# A nanobody interface with scytalone dehydratase-like protein Arp1

## The starting design

The starting design is a nanobody that rests its CDR2 and CDR3 loops against a helix and neighboring loops of scytalone dehydratase-like protein Arp1.

Target sequence: MPAKVTPEDALYLSAIAFDWADSFDTKSANGQDWDRLRQILAPILNVDYSFLSGPRDESMTAEDFIAFASGENMLGSSLIDTQHLIGASKYNWISETVVQGAHQVRAAHQKYTDSTKATVEAKGHGHALVYIKYSKTGGEWKLCGIKPTMYWSEYNIAKIWGHGG

Starting nanobody: QVQLQESGGGLVQAGGSLRLSCAASERPISDYTMGWFRQAPGREREFLAQINKNGNFLYYAESVKDRTTISRDNAKNTVYLEMNNLNADDTGIYFCAAGRKGFIRRPSKVDYWGQGTQVTVSS

Structure prediction before any mutation:
């Protein structure tokens, strides 16, 4: 196994984690910029969103992951603002070519009643450890796997991610 | 093995609506993400919609999202597709689909298919 993840690699991996988080948080005049998320993804991902009964697929294409993540019942809604704060992160080699990051994440969500965003309908915040796998493809690090795990949530997270079911 | 049987197809006038049902047997649909595809003659199966096993994540193909609704009734072991404002391009065989992977947009991710039901849109 390779030695510990170098500080230089950890900086690059942290930038990818930032781009992942900020892909959901930053909106432009034309909505969210999913091209930014696409640029950091490997072509095939190991995805485990079982924490919300989402995809669990060892070979999900990047295109399908973006289609999932950008859904109106997920973070693609124009009525939902988010911030995914990344705290401490720990990086470990899990094979000769793959690094896993364990990222402390607090994800704050607000849902508004309409597009003026004057009135908050619901809040929901998650406290999570997000596991992200990274591999080099063509000399560049890419996100190749993701598994969020939730410690706990507060307020009404169900109203944020689903139909309130 | 879950077994899927579509119903509700037939001839529909342009501008009209369709409501398809997919009755499942042998296994509960509560174990699966459920979806609908269609296939026009000479074309590949086209994804239309899916709904996850809890009902809290719905995903629609962009081309039909404004006029399509998928729903499930786990107590009746049935999944439904409603589509409005039909046109000739909606003619084809409509298939119910079930999968364990949670996102079945691609046919290769579908574990079980229904036999299909013909929908024909006339002008």
């Amino acid at each position: 196994m390779p030695a510990k993840v170098t500080p230089e690699d950890a900086l690059y991996l942290s930038a990818i984690a930032f781009d992942w988080a900020d892909s959901f948080d930053t909106k432009s005049a034309n909505g969210q910029d999913w091209d930014r998320l696409r640029q950091i993804l490997a072509p095939i991902l190991n995805v485990d969103y079982s924490f919300l009964s989402g995809p669990r697929d060892e070979s999900m294409t990047a295109e399908d992951f973006i289609a999932f993540a950008s859904g109106e019942n997920m973070l693609g809604s124009s009525l939902i603002d988010t911030q995914h704060l990344i705290g401490a992160s720990k990086y470990n080699w899990i094979s000769e070519t793959v690094v896993q990051g364990a990222h402390q994440v607090r994800a704050a969500h607000q849902k508004y009643t309409d597009s003026t965003k004057a009135t908050v309908e619901a809040k929901g915040h998650g406290h999570a450890l997000v596991y992200i796998k990274y591999s080099k493809t063509g000399g560049e690090w890419k996100l190749c796997g993701i598994k969020p795990t939730m410690y706990w949530s507060e307020y009404n997270i169900a109203k944020i991610w689903g139909h309130g079911g | 093995q879950v077994q899927l049987q579509e119903s509700g197809g037939g001839l529909v006038q342009a501008g009209g609506s369709l409501r398809l049902s997919c009755a499942a047997s042998e296994r509960p649909i509560s174990d699966y993400t459920m979806g609908w595809f269609r296939q026009a003659p000479g074309r590949e199966r086209e994804f239309l919609a899916q709904i996850n096993k809890n009902g809290n994540f719905l995903y629609y193909a962009e081309s039909v999202k404004d006029r399509t609704t998928i729903s499930r009734d786990n107590a009746k072991n049935t999944v439904y597709l409603e589509m409005n404002n039909l046109n000739a391009d909606d003619t084809g065989i409509y298939f119910c689909a079930a999968g364990r992977k949670g996102f079945i947009r691609r046919p290769s991710k579908v574990d079980y298919w229904g036999q299909g039901t013909q929908v024909t849109v006339s002008s």

Numbering is sequential along each chain rather than by an antibody scheme. All structures and binding effects described here are computed, not measured.

In CDR3, F103 lies against target P55, M60, D64, A67 and F68. Nearby, binder R105 forms a salt bridge with target D64, R106 with E63 and D64, and K109 with D57. In CDR2, N52 and N54 hydrogen-bond to target S53, F57 contacts target F68 and M74, and Y59 rests on target A67. Each trial mutates the best design so far, called the baseline, and is compared with it.

## CDR3 and the aromatic residue at binder position 57

The G102D/K109P variant is predicted to engage the target far less strongly than the baseline. Where glycine only grazes the target, D102 contacts its P55 and hydrogen-bonds to its R56 backbone. Proline, however, loses the salt bridge to target D57 and the hydrogen bonds to target S59 that K109 supplies. Exchanging a positive charge for a negative one near an acidic surface is plausibly costly, though neither mutation is isolated.

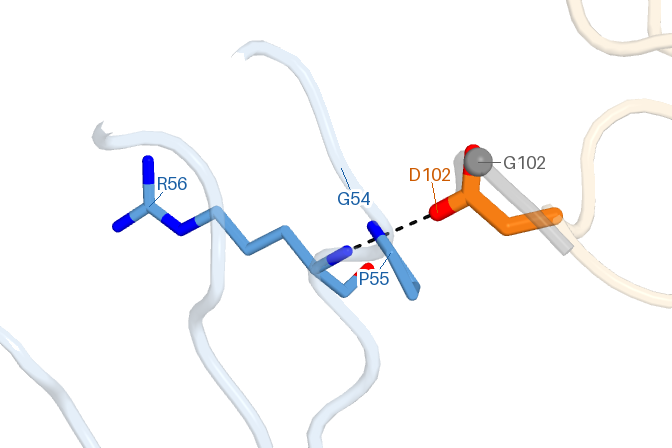
Binder G102D near target G54, P55 and R56, with the old side chain gray, the new one orange and target residues blue. Dashes in these pictures mark polar contacts in a single prediction; only those that persist from model to model count as bonds in the text.

For F57Y with R106H, there is reason to expect much weaker binding. The variant has no reliable modelled placement, so its contacts cannot be read. Histidine is shorter than arginine and mostly uncharged, and would poorly replace the salt bridges to target E63 and D64, but either mutation could contribute.

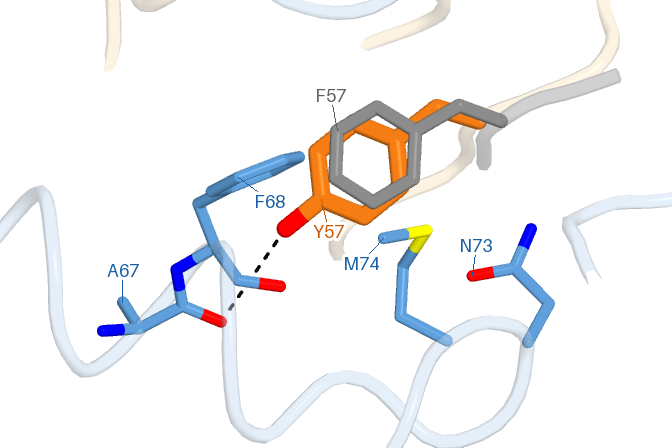
Binder F57Y with target A67, F68, N73 and M74.

Pairing F57Y with G102M is predicted to favor binding, and this variant becomes the baseline. M102 reaches target P55 and F68, a nonpolar patch suited to its flexible, hydrophobic side chain. Y57 keeps contact with target M74, leaves F68 and hydrogen-bonds to the N73 backbone. The pose shifts: binder N56 gains a backbone hydrogen bond to target N73, while the bonds to target S53 and R56 disappear. The gain belongs to the pair, but it shows that tyrosine at 57 can be accommodated.

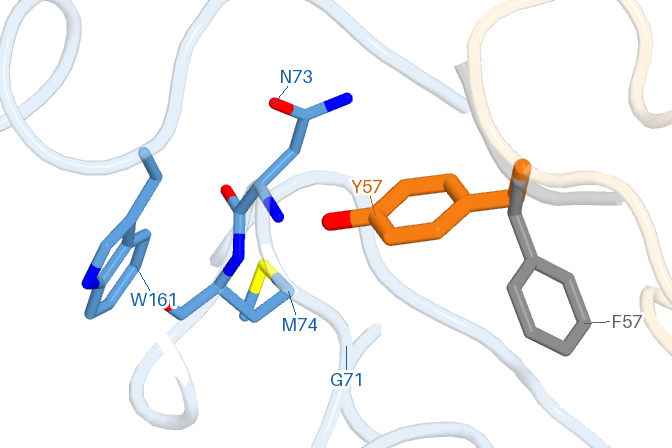
Binder F57Y with target G71, N73, M74 and W161, the old binder laid onto the new pose.

## The charged side of the interface

Carrying K101R, the binder is expected to attach less firmly. Arginine keeps the lysine's contact with target D57 and adds salt bridges to D57 and E58, while binder Y57 loses touch with target M74. Exposed salt bridges compete with water, which may be why the new ones bring no net benefit.

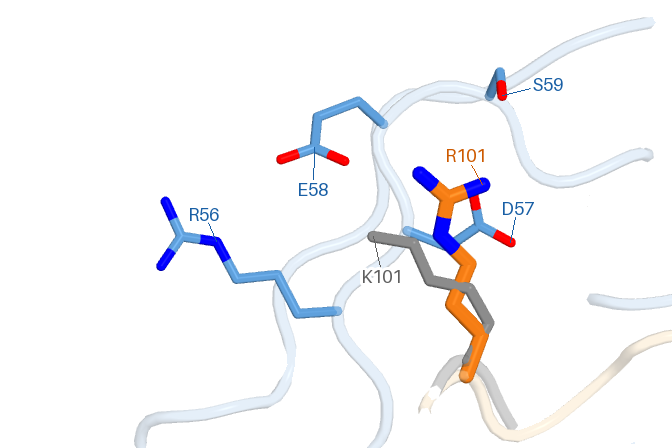
Binder K101R with target R56, D57, E58 and S59.

After N56K and R106K, computed binding is far worse than that of the baseline. K56 gives up the backbone hydrogen bond to target N73 and only brushes the surface. Binder R106, which in this pose rests on target T61, becomes a lysine without lasting contact, and binder K109 loses its salt bridge to target D57. The losses span both loops and cannot be assigned to one mutation.

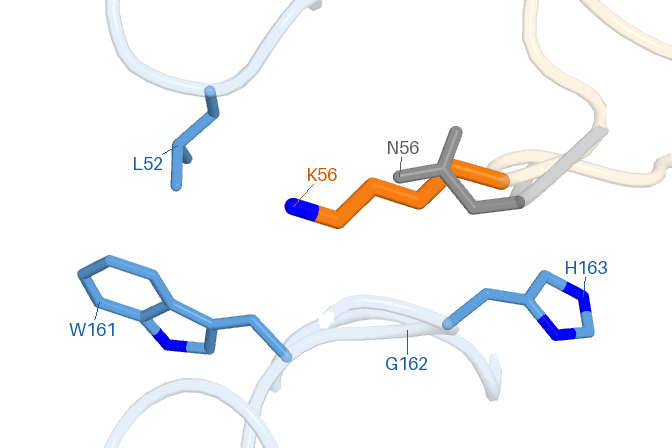
Binder N56K with target L52, W161, G162 and H163, the old binder laid onto the new pose.

R105K is flagged by the prediction as much looser than the baseline. Arginine forms a salt bridge with target D64, whereas the lysine variant cannot be placed with confidence. Since the charge is unchanged, the site probably depends on arginine's reach or its flat, hydrogen-bonding guanidinium group.

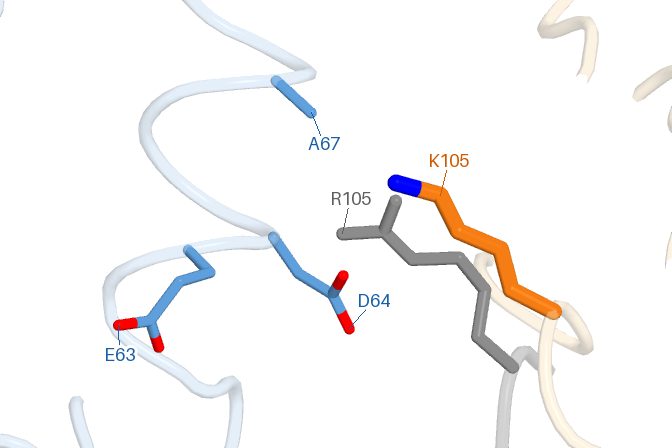
Binder R105K with target E63, D64 and A67.

The K109T variant engages the target less strongly in the model. Threonine is short and neutral, and keeps neither the salt bridge to target D57 nor the hydrogen bonds to target S59. Binder K101 takes up a bridge to D57, but contacts with target M60, N73 and M74 lapse, suggesting that K109 helps steady the wider interface.

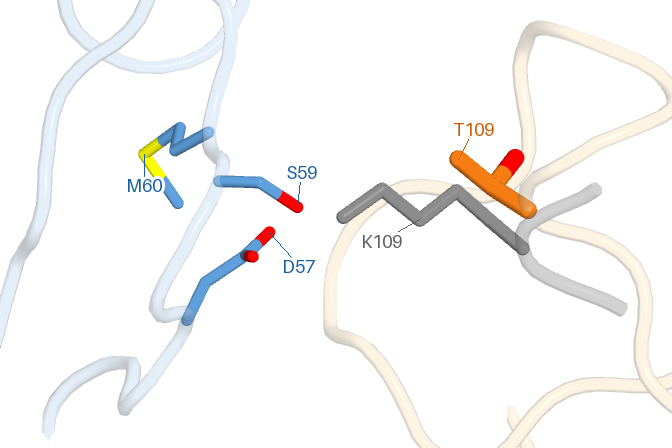
Binder K109T with target D57, S59 and M60.

K101Y is expected to make binding stronger, and it is carried forward. Tyrosine lies against target D57 as lysine does, and binder K109 loses its bond to the target S59 backbone. The contacts do not explain the gain, although the arginine result is consistent with this position preferring a broad ring to a positive charge.

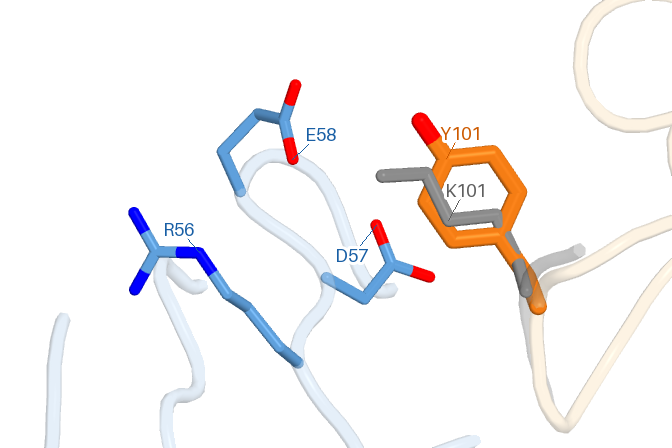
Binder K101Y with target R56, D57 and E58.

Together, Y101H and R106K are predicted to disfavor binding strongly. The baseline contacts at stake are Y101 with target D57, and R106 with target T61 and the S59 backbone; no dependable pose emerges for the variant. R106K has now appeared in two poor variants, but never alone, so its share is uncertain.

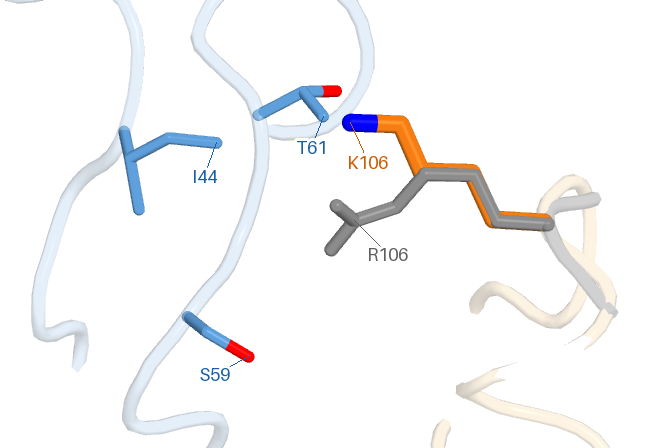
Binder R106K with target I44, S59 and T61, the variant laid onto the earlier design's pose.

## CDR2 and the rim of the site

With Y57N, the binder is predicted to attach more firmly, and this becomes the baseline. By this stage the tyrosine only skims target G71, and asparagine is similarly light against target N73 and M74. No firm new contact accounts for the gain; a small polar residue may simply fit this edge more easily than a little-used ring.

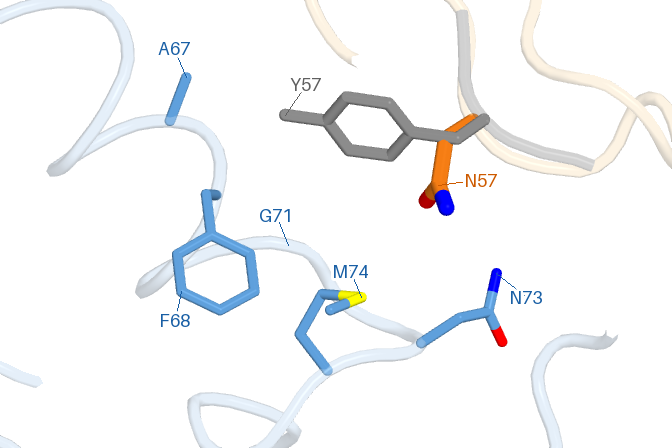
Binder Y57N with target A67, F68, G71, N73 and M74.

Modelled binding after L58T is on par with the baseline, which is retained. Neither side chain holds a contact with the target, so indifference is unsurprising. Binder M102 gains contact with target H163, to no evident benefit.

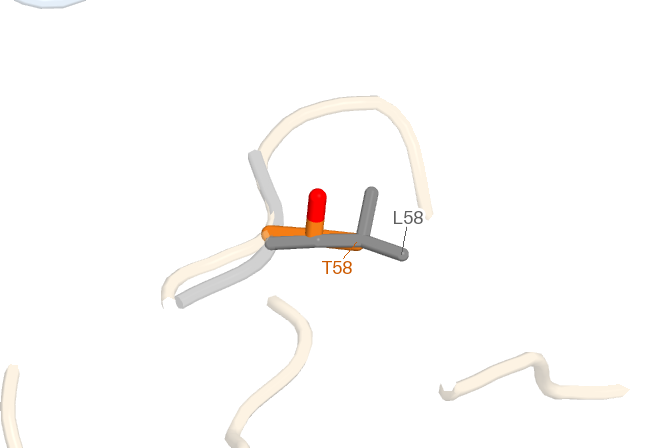
Binder L58T, with no target residue close enough to be drawn.

R106T is flagged as probably indistinguishable from the baseline in predicted binding, and is not adopted. Threonine drops the arginine's contact with target T61 and its hydrogen bond to the S59 backbone. These interactions therefore seem dispensable here, which cautions against blaming the earlier R106K results on their loss alone.

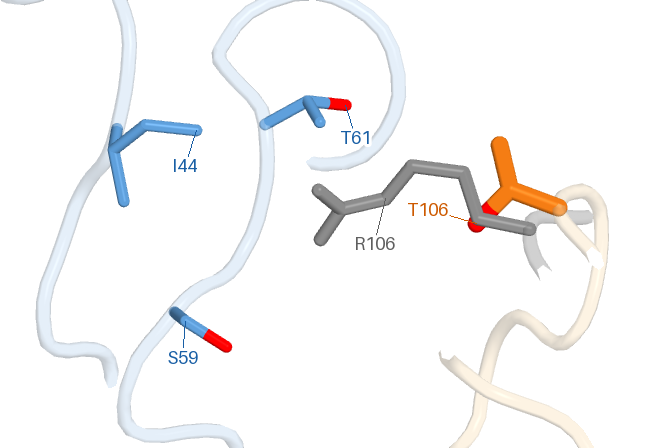
Binder R106T with target I44, S59 and T61.

The N54L/N57W variant is computed to engage the target far less strongly. Leucine loses the asparagine's faint contact with target H163 and G164, while tryptophan settles against target M74 and binder F103 reaches target M60. Added contact thus does not ensure a better design. Bulk at 57 or an unburied leucine at 54 could be responsible.

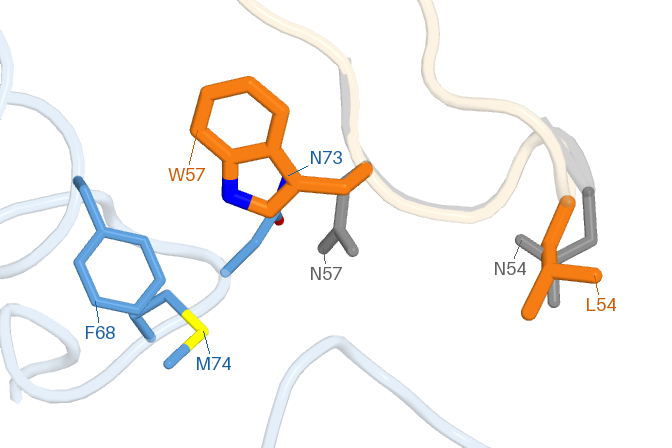
Binder N57W and N54L with target F68, N73 and M74, the old binder laid onto the new pose.

## The target helix and the adjacent loop

For F103Y, there is reason to expect much weaker binding. Tyrosine keeps the contacts with target D64, A67 and F68, adds M60 and hydrogen-bonds to the F68 backbone. But the pose shifts, detaching binder Y59 from target A67 and binder N56 from target N73. Making room for the hydroxyl apparently costs CDR2 its hold.

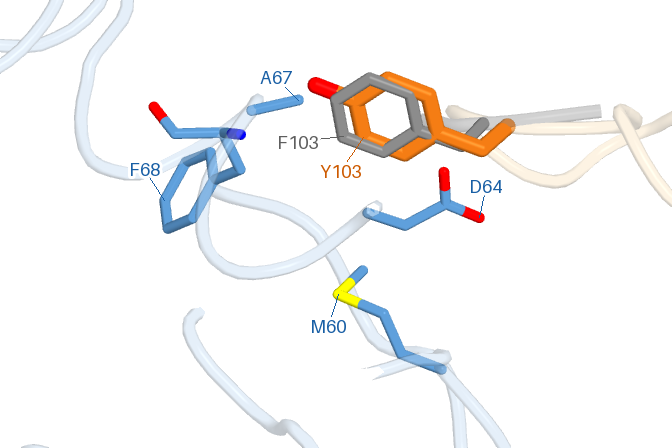
Binder F103Y with target M60, D64, A67 and F68.

K109T, tested again on the current baseline, strongly disfavors binding in the prediction. It removes the lysine that pairs with target D57 and hydrogen-bonds to S59, and no credible pose is found. The larger penalty may arise because binder position 101, now tyrosine, can no longer offer a substitute salt bridge.

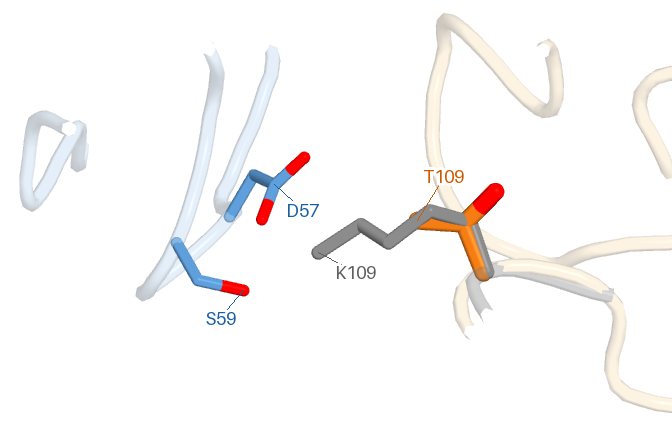
Binder K109T with target D57 and S59, the variant laid onto the earlier design's pose.

Carrying N57E and F103L, the binder is expected to attach far less firmly. Glutamate turns a glancing contact into hydrogen bonds with target N73, while leucine keeps target D64 and F68 but loses A67. Poorer coverage of the helix is a plausible cause, although the added negative charge cannot be excluded.

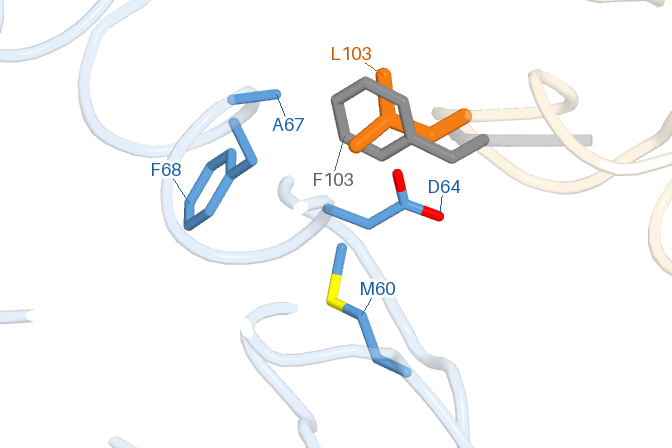
Binder F103L with target M60, D64, A67 and F68.

After Y59R, predicted binding is worse than that of the baseline. Arginine reproduces the tyrosine's contact with target A67 and the hydrogen bond to its backbone, but binder N56 loses its bond to target N73. A rigid ring may hold CDR2 in position better than a flexible chain does.

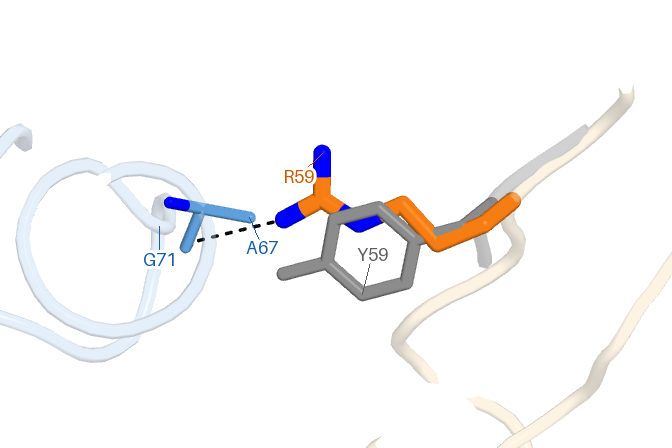
Binder Y59R with target A67 and G71.

## What the target asks of a binder

The best design carries F57N, K101Y and G102M. It has a confidently modelled interface and is predicted to bind far better than the starting nanobody.

Final nanobody: QVQLQESGGGLVQAGGSLRLSCAASERPISDYTMGWFRQAPGREREFLAQINKNGNNLYYAESVKDRTTISRDNAKNTVYLEMNNLNADDTGIYFCAAGRYMFIRRPSKVDYWGQGTQVTVSS

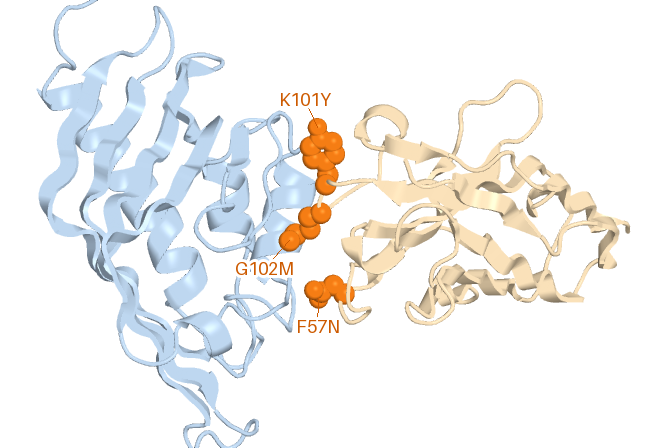
The whole final complex, with the target pale blue, the binder pale orange and side chains that differ from the start as orange spheres.

The predictions favor a hydrophobic center flanked by specific positive charges. Binder F103 covers target D64, A67 and F68, and M102 lies on target P55 and F68, although its benefit is never tested alone. Binder position 105 calls for arginine against target D64, and position 109 for a long, basic side chain such as lysine against target D57 and S59. Tyrosine is preferred at binder position 101, beside target D57, and at 59, over target A67. In CDR2, the predictions also favor a small polar residue at 57 and an intact backbone hydrogen bond from N56 to target N73. Binder positions 58 and 106 tolerate threonine.

The changes to avoid, on these predictions, are a hydroxyl at binder position 103, lysine at 105, loss of the lysine at 109, and arginine at 59 or 101. New hydrogen bonds and salt bridges are poor guides here, since several variants that gain them lose contacts elsewhere and are predicted to bind less well.